Side-chain replacements in a minibinder against a Clostridium YopX domain protein

The target is a YopX protein domain-containing protein from Clostridium, possibly a single domain of it. Its site spans strands, loops and a helical segment, combining a hydrophobic patch with polar and charged groups.

Target sequence: MSRQIKFRAWHKNSNHMCQNVKTDLLERDYLIFMQYTELSDINGDNIYEGDIVYQTSKILSSEDINFTGEVKFYDGSWWIDNGINAIYLFNKYCENRIVGNRFEGLRY

The starting binder has 74 residues and meets the site through helices 1 and 3.

Starting sequence: GPVDRAAVRRVARLLRRLARRVGYDASDLSDRFVDSLSDEELERLLENADNVFIYFIDNPGAGMASAVEEVLAQ

Backbone model:
């Protein structure tokens, strides 16, 4: 299917997260762009670079995946990275839940 | 169907507040200006509010209404 290339951006001067930012604005130095990962969380919310994600295992007898980190792209993949360890964002045996982002902090 | 007028008023208020937060006046985005827009234009404004703000910051002397017109011309 077609790729969905879209961005959100943190506006540094107003401390505002801008949605649906047009690509012709990518050169603005007062915007920090976050790429859409093409994945949604358990609530159907789109996961972006810079989101803080909590990942848990779907497998009944394996609740040992409980990992929270920032969504980053490197080494050809999207990762959930807590600065010490990282796990793949994409894992069909796990659920992802957005719990905040690096600019606005945790949602609760 | 008809545009959600309450949503339009919320967006106009947001844009004025965002401008004020960074030291600019956006009172030219008035109720009169908003009332001049068609339902289709208002729907596009609702979808593109954050882009309007970004265009405004690039040229604040032209005003917020000008930034709206720029986005609607695309």
């Amino acid at each position: 299917m077609s790729r969905q290339i879209k961005f959100r951006a943190w506006h540094k001067n107003s401390n505002h997260m801008c949605q649906n930012v047009k690509t012709d604005l990518l050169e603005r130095d007062y915007l920090i762009f976050m790429q859409y990962t093409e994945l949604s969380d358990i609530n159907g919310d789109n996961i972006y670079e810079g989101d803080i994600v909590y990942q848990t295992s779907k497998i009944l007898s394996s609740e040992d995946i409980n990992f929270t980190g920032e969504v980053k792209f490197y080494d050809g993949s999207w990762w959930i990275d807590n600065g010490i360890n990282a796990i793949y964002l994409f894992n069909k045996y796990c659920e992802n839940r957005i719990v905040g982002n690096r600019f606005e902090g945790l949602r609760y | 169907g008809p545009v959600d007028r309450a949503a339009v008023r919320r967006v106009a208020r947001l844009l004025r507040r965002l401008a004020r937060r960074v030291g600019y006046d956006a009172s030219d985005l008035s109720d009169r200006f908003v009332d001049s827009l068609s339902d289709e234009e208002l729907e596009r404004l609702l979808e593109n509010a954050d882009n309007v703000f970004i265009y405004f910051i690039d040229n604040p002397g032209a005003g917020m209404a000008s930034a709206v017109e720029e986005v609607l011309a695309q």

All structures and binding effects here are inferred by computation, not measured. Each design is made from, and compared with, the best so far, called the reference.

1. F53H+D58N is predicted to leave binding about the same. The binder's Phe53 lies against target His11 and Ser14, whereas histidine leaves His11 and hydrogen-bonds to Ser14. Asn58 keeps the hydrogen bond of Asp58 to target Tyr30 but loses the salt bridge to Arg28. New hydrogen bonds elsewhere, to target Asn15 and Asn20, may offset these losses. The starting design remains the reference.

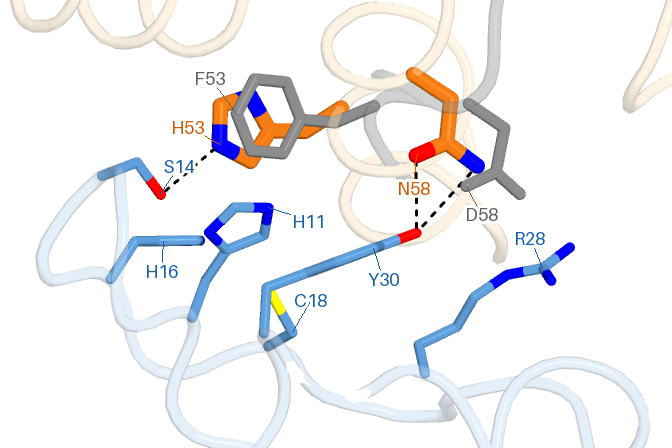
F53H+D58N near target His11, Ser14, Arg28 and Tyr30, with old side chains gray, new ones orange and target residues blue. Here and below, any dashes link polar atoms that lie close in one sampled model; the text goes by what most predictions agree on, which may be fewer bonds.

2. The modelled complex with the L14R variant is tighter than that with the reference. Leu14, on binder helix 1, has no lasting contact with the target, but arginine hydrogen-bonds to target His16. Its greater reach and polar tip probably explain the gain. L14R is carried forward.

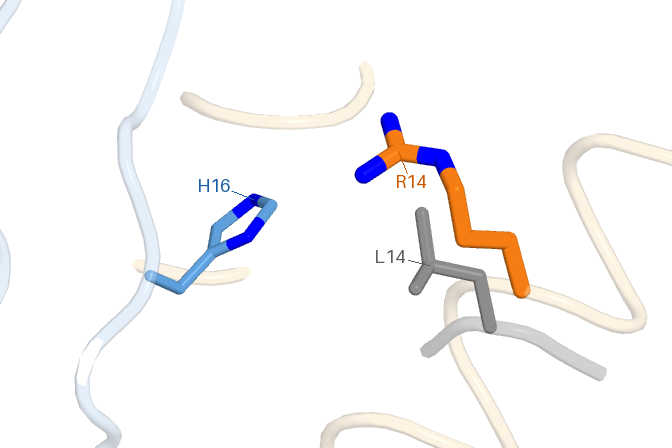
L14R beside target His16.

3. Incorporating Y55R+D58R is expected to reduce affinity sharply. On binder helix 3, Tyr55 hydrogen-bonds to target Asp24 and rests on Leu25, while Asp58 pairs with target Arg28. The variant cannot be placed reliably, so its contacts are unknown. Repulsion from Arg28 and loss of the aromatic ring are both plausible causes, and neither replacement is kept.

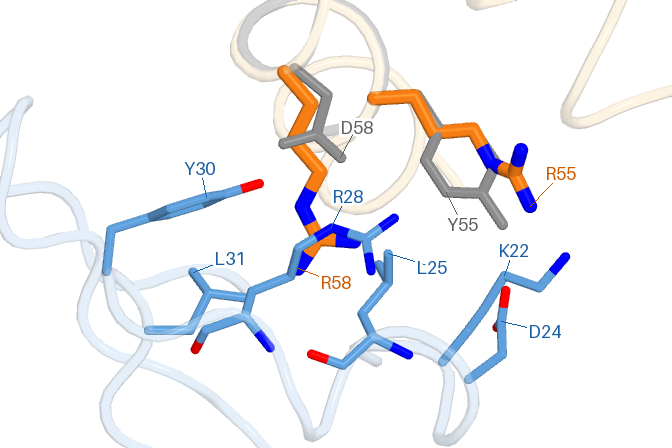
Y55R+D58R laid onto the earlier design's pose, near target Asp24, Leu25, Arg28 and Tyr30.

4. The binder bearing N48Y+D58E is predicted to engage the target more tightly than the reference does. On helix 3, Asn48 only grazes target Lys22, whereas tyrosine lies against Asn20 and Lys22. Glu58 preserves the salt bridge to target Arg28 and the hydrogen bond to Tyr30, and its longer chain adds packing against Tyr30. The gain comes although binder Arg44 now approaches the similarly charged target Lys22. This design alone cannot apportion the credit, and both replacements are carried forward.

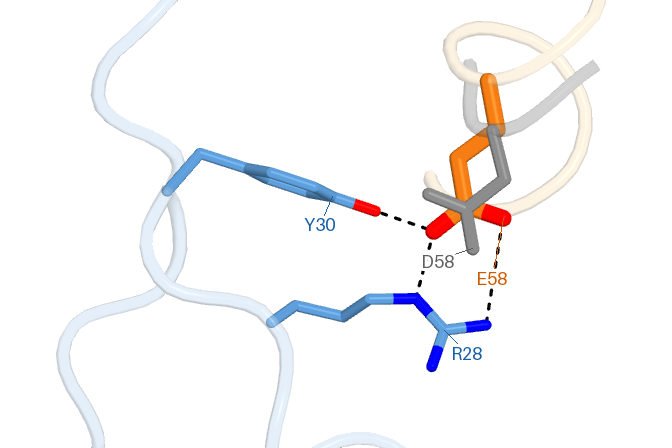
D58E beside target Arg28 and Tyr30.

5. L18A appears, in the model, to impair binding. Leu18 on binder helix 1 rests against target His16, which the methyl group of alanine does not steadily reach. Binder Glu58 also loses its packing against target Arg28. The shorter side chain probably leaves His16 less well covered, and Leu18 stays.

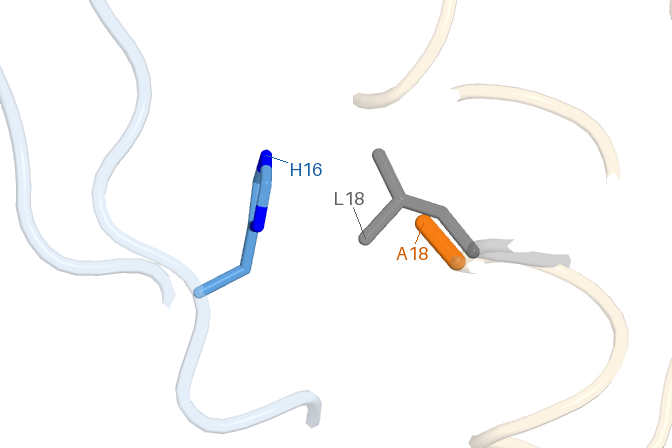
L18A beside target His16.

6. The complex with the D50V variant is computed to be far weaker than that with the reference. Asp50, on binder helix 3, hydrogen-bonds to target His16 and the backbone of Gln19 while touching Cys18. The variant has no dependable binding geometry. A valine side chain cannot accept hydrogen bonds, so losing the carboxylate is the likely cause. Asp50 is retained.

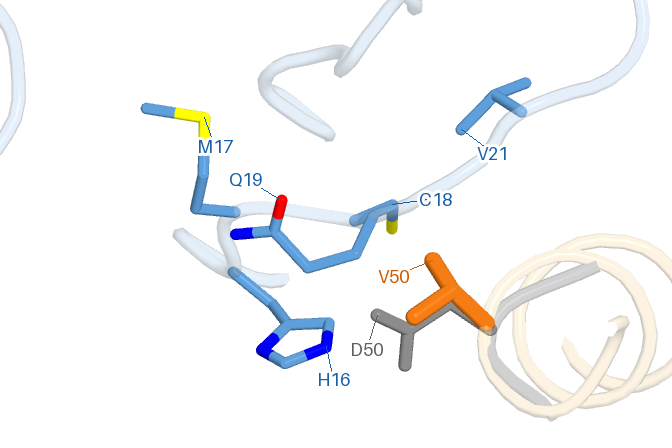
D50V laid onto the earlier design's pose, near target His16, Cys18 and Gln19.

7. Incorporating E47N is expected to make little difference to affinity. This helix 3 position hydrogen-bonds to target Asn20 through its backbone both before and after the replacement, which would explain why the side chain matters little. The reference keeps Glu47.

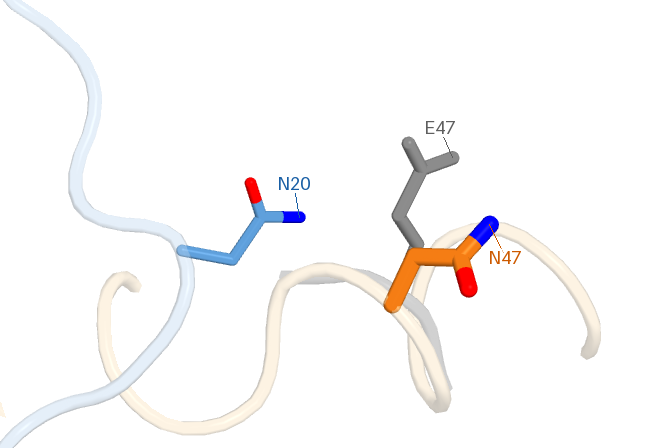
E47N beside target Asn20.

8. The binder bearing I57Y is modelled as holding the target more tightly than the reference does. Ile57 on helix 3 touches target His11. Tyrosine keeps that contact, extends to target Asn13 and Tyr30, and hydrogen-bonds to Asn13. Binder Arg21, Asp50 and Phe53 also gain packing against target Ser14, His16 and His11, respectively. The larger ring seems to fill this part of the site better, and I57Y is carried forward.

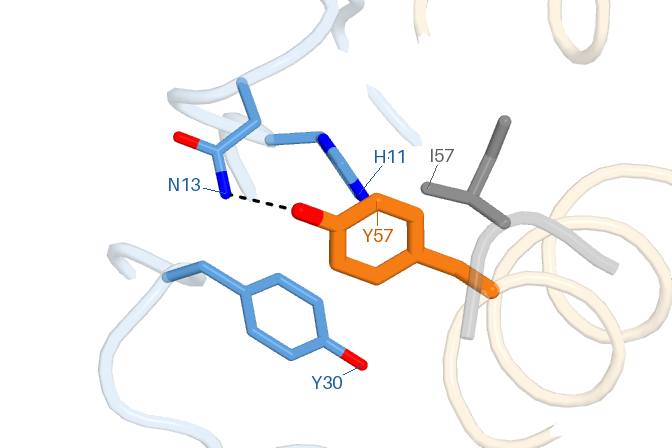
I57Y among target His11, Asn13 and Tyr30.

9. I54V is predicted to impair binding severely. Ile54, on binder helix 3, sits in the hydrophobic patch formed by target Cys18, Val21, Leu25 and Leu31. Valine, just one carbon smaller, reaches only the leucines and probably leaves a gap at the heart of the interface. Ile54 stays.

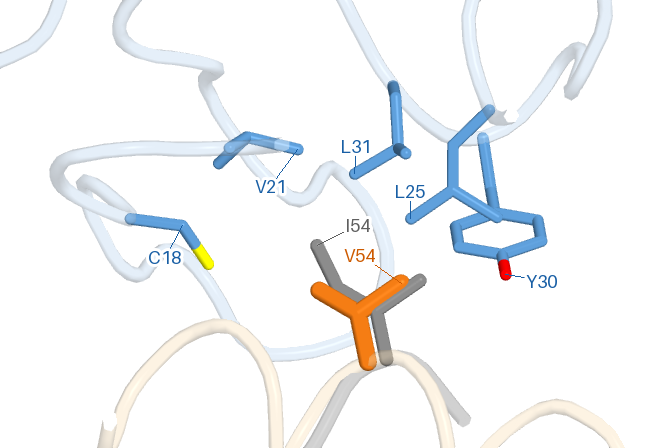
I54V against target Cys18, Val21, Leu25 and Leu31.

10. The modelled complex with the V22Q variant is about as tight as that with the reference. On binder helix 1, glutamine touches target Ser14 as valine does. Binder Arg21 loses its packing against Ser14, and binder Tyr57 loses its hydrogen bond to target Asn13 and its packing against Tyr30, suggesting that these contacts are not essential. The reference is unchanged.

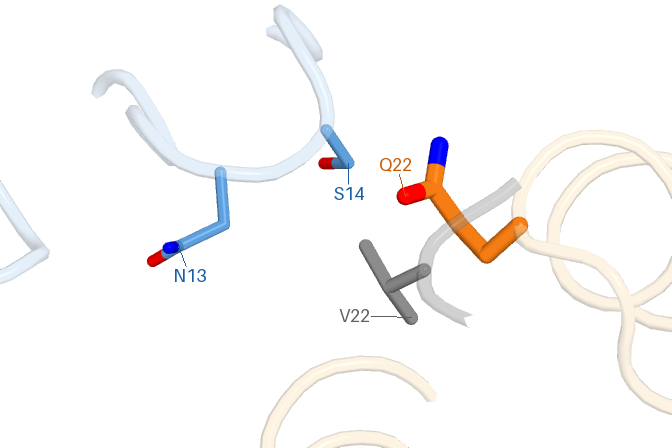
V22Q near target Asn13 and Ser14.

11. Incorporating F53Q is expected to reduce affinity greatly. The ring of Phe53, on binder helix 3, lies against target His11 and Ser14, whereas glutamine merely brushes Ser14 and His16. Binder Leu18, Arg21 and Val22 lose their packing too, so the ring may help seat helix 1. A new hydrogen bond from the backbone of binder Val71 to target Lys22 does not compensate, and Phe53 is retained.

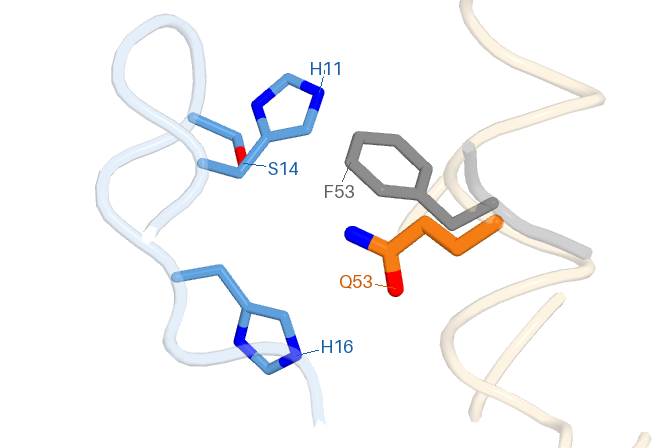
F53Q near target His11, Ser14 and His16.

12. The binder bearing V22R is predicted to engage the target less tightly than the reference does. Arginine gives up the contact with target Ser14 that valine and glutamine both make, and binder Arg21, Asp50 and Tyr57 each lose some packing. A long, positively charged side chain apparently fits poorly beside this target loop. Val22 stays.

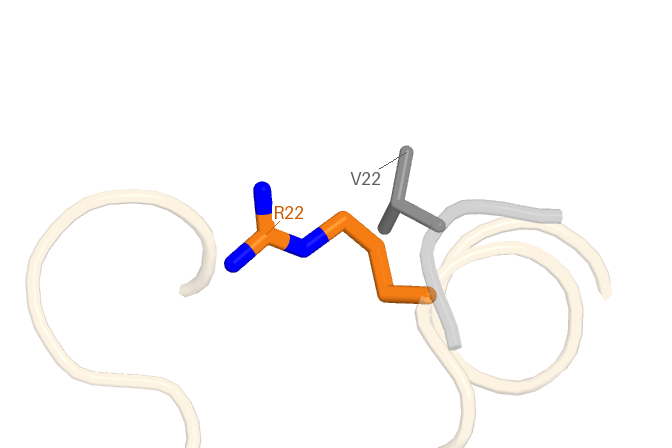
V22R with the old binder laid onto the new pose and no target residue near enough to draw.

13. D50N appears, by computation, to impair binding drastically. Asparagine is close to aspartate in size, yet the variant finds no reliable placement on the target. The amide removes the charge and turns an acceptor into a donor, probably upsetting the hydrogen bonds to target His16 and the Gln19 backbone. Together with D50V, this points to a need for the carboxylate itself, and Asp50 is kept.

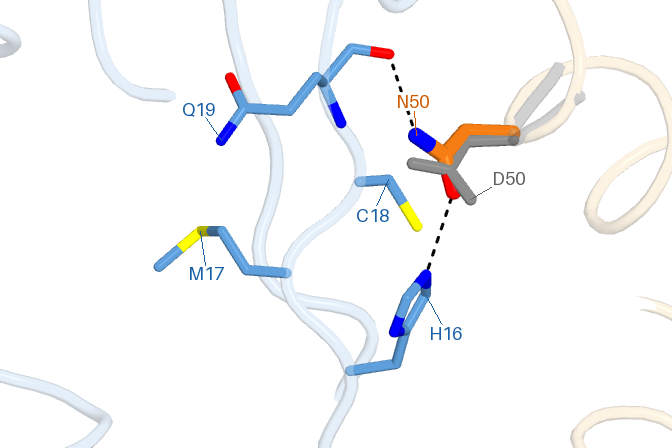
D50N near target His16, Cys18 and Gln19.

14. The complex with the F53N variant is predicted to be much weaker than that with the reference. Asparagine loses the ring's contacts with target His11 and Ser14 and forms no lasting ones of its own. Binder Arg21 and Tyr57 also lose contacts. As with F53Q, a polar amide seems unable to stand in for a broad aromatic surface, so Phe53 stays.

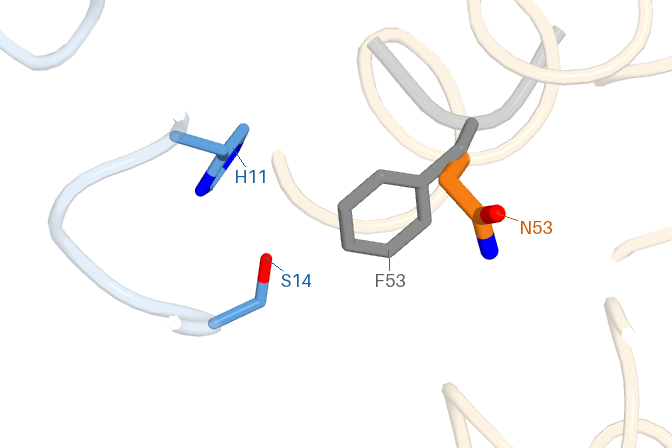
F53N near target His11 and Ser14.

15. Incorporating Y48N is not expected to alter affinity appreciably. The restored asparagine only skims target Lys22, where tyrosine packed, but binder Asn51 now rests against that lysine and binder Arg44 is no longer close to it. This reversion suggests that D58E supplies most of the gain in design 4. The reference keeps Tyr48.

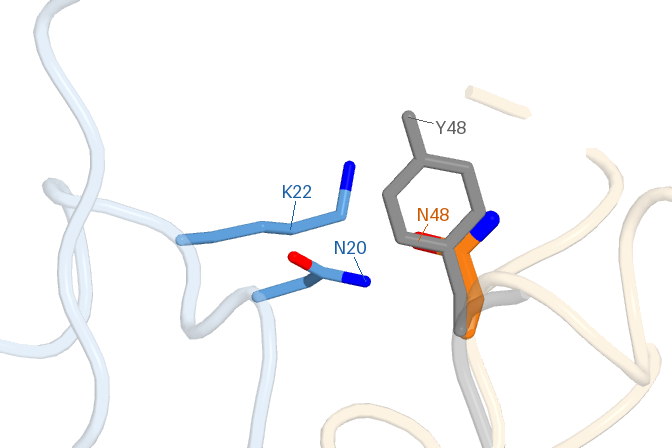
Y48N near target Asn20 and Lys22.

16. The binder bearing R14H+I54M is computed to engage the target far less tightly than the reference does. Binder His14 touches target His16 but lacks the hydrogen bond that arginine makes. Met54 meets the same hydrophobic target residues as Ile54. These contacts do not explain so large a loss, and neither replacement can be blamed alone. Both are discarded.

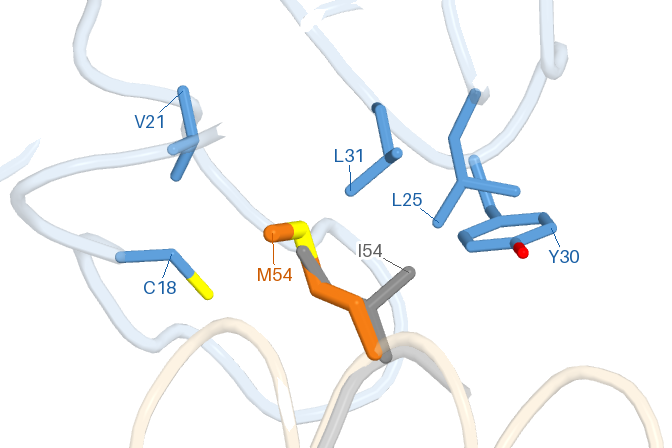
I54M against target Cys18, Val21, Leu25 and Leu31.

The best overall is design 8, which carries L14R+N48Y+I57Y+D58E. It is predicted to bind far better than the starting design, with a confidently modelled interface.

Final sequence: GPVDRAAVRRVARRLRRLARRVGYDASDLSDRFVDSLSDEELERLLEYADNVFIYFYENPGAGMASAVEEVLAQ

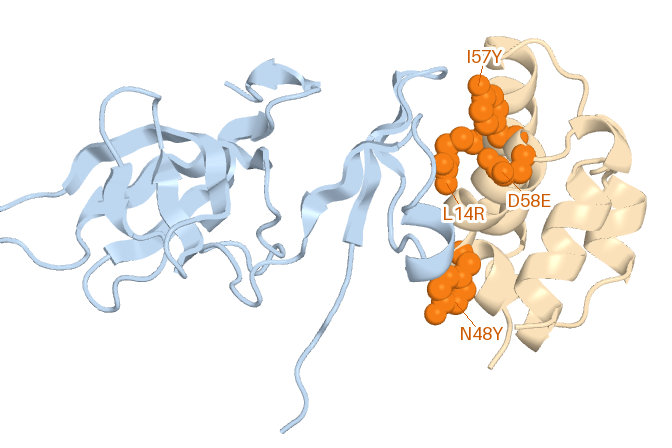
The final complex, with the target pale blue, the binder pale orange and side chains that differ from the start as orange spheres.

Against this target, the predictions favor an interface carried by binder helix 3. Position 50 calls for aspartate to meet target His16 and the Gln19 backbone, position 53 for an aromatic ring beside target His11 and Ser14, and position 54 for isoleucine to fill the hydrophobic patch. Around this core, they favor Tyr57 against target His11, Asn13 and Tyr30, and probably Glu58 against target Arg28 and Tyr30. Binder Asn51 and Tyr55 supply further hydrogen bonds, although neither is tested alone.

On binder helix 1, the predictions favor Arg14 and Leu18 against target His16. Position 22 tolerates valine or glutamine, and positions 47 and 48 on helix 3 accept asparagine. The changes to avoid are removing the carboxylate at 50, exchanging the ring at 53 for an amide, shortening the side chain at 18 or 54, and placing arginine at 22 or at 55 and 58 together.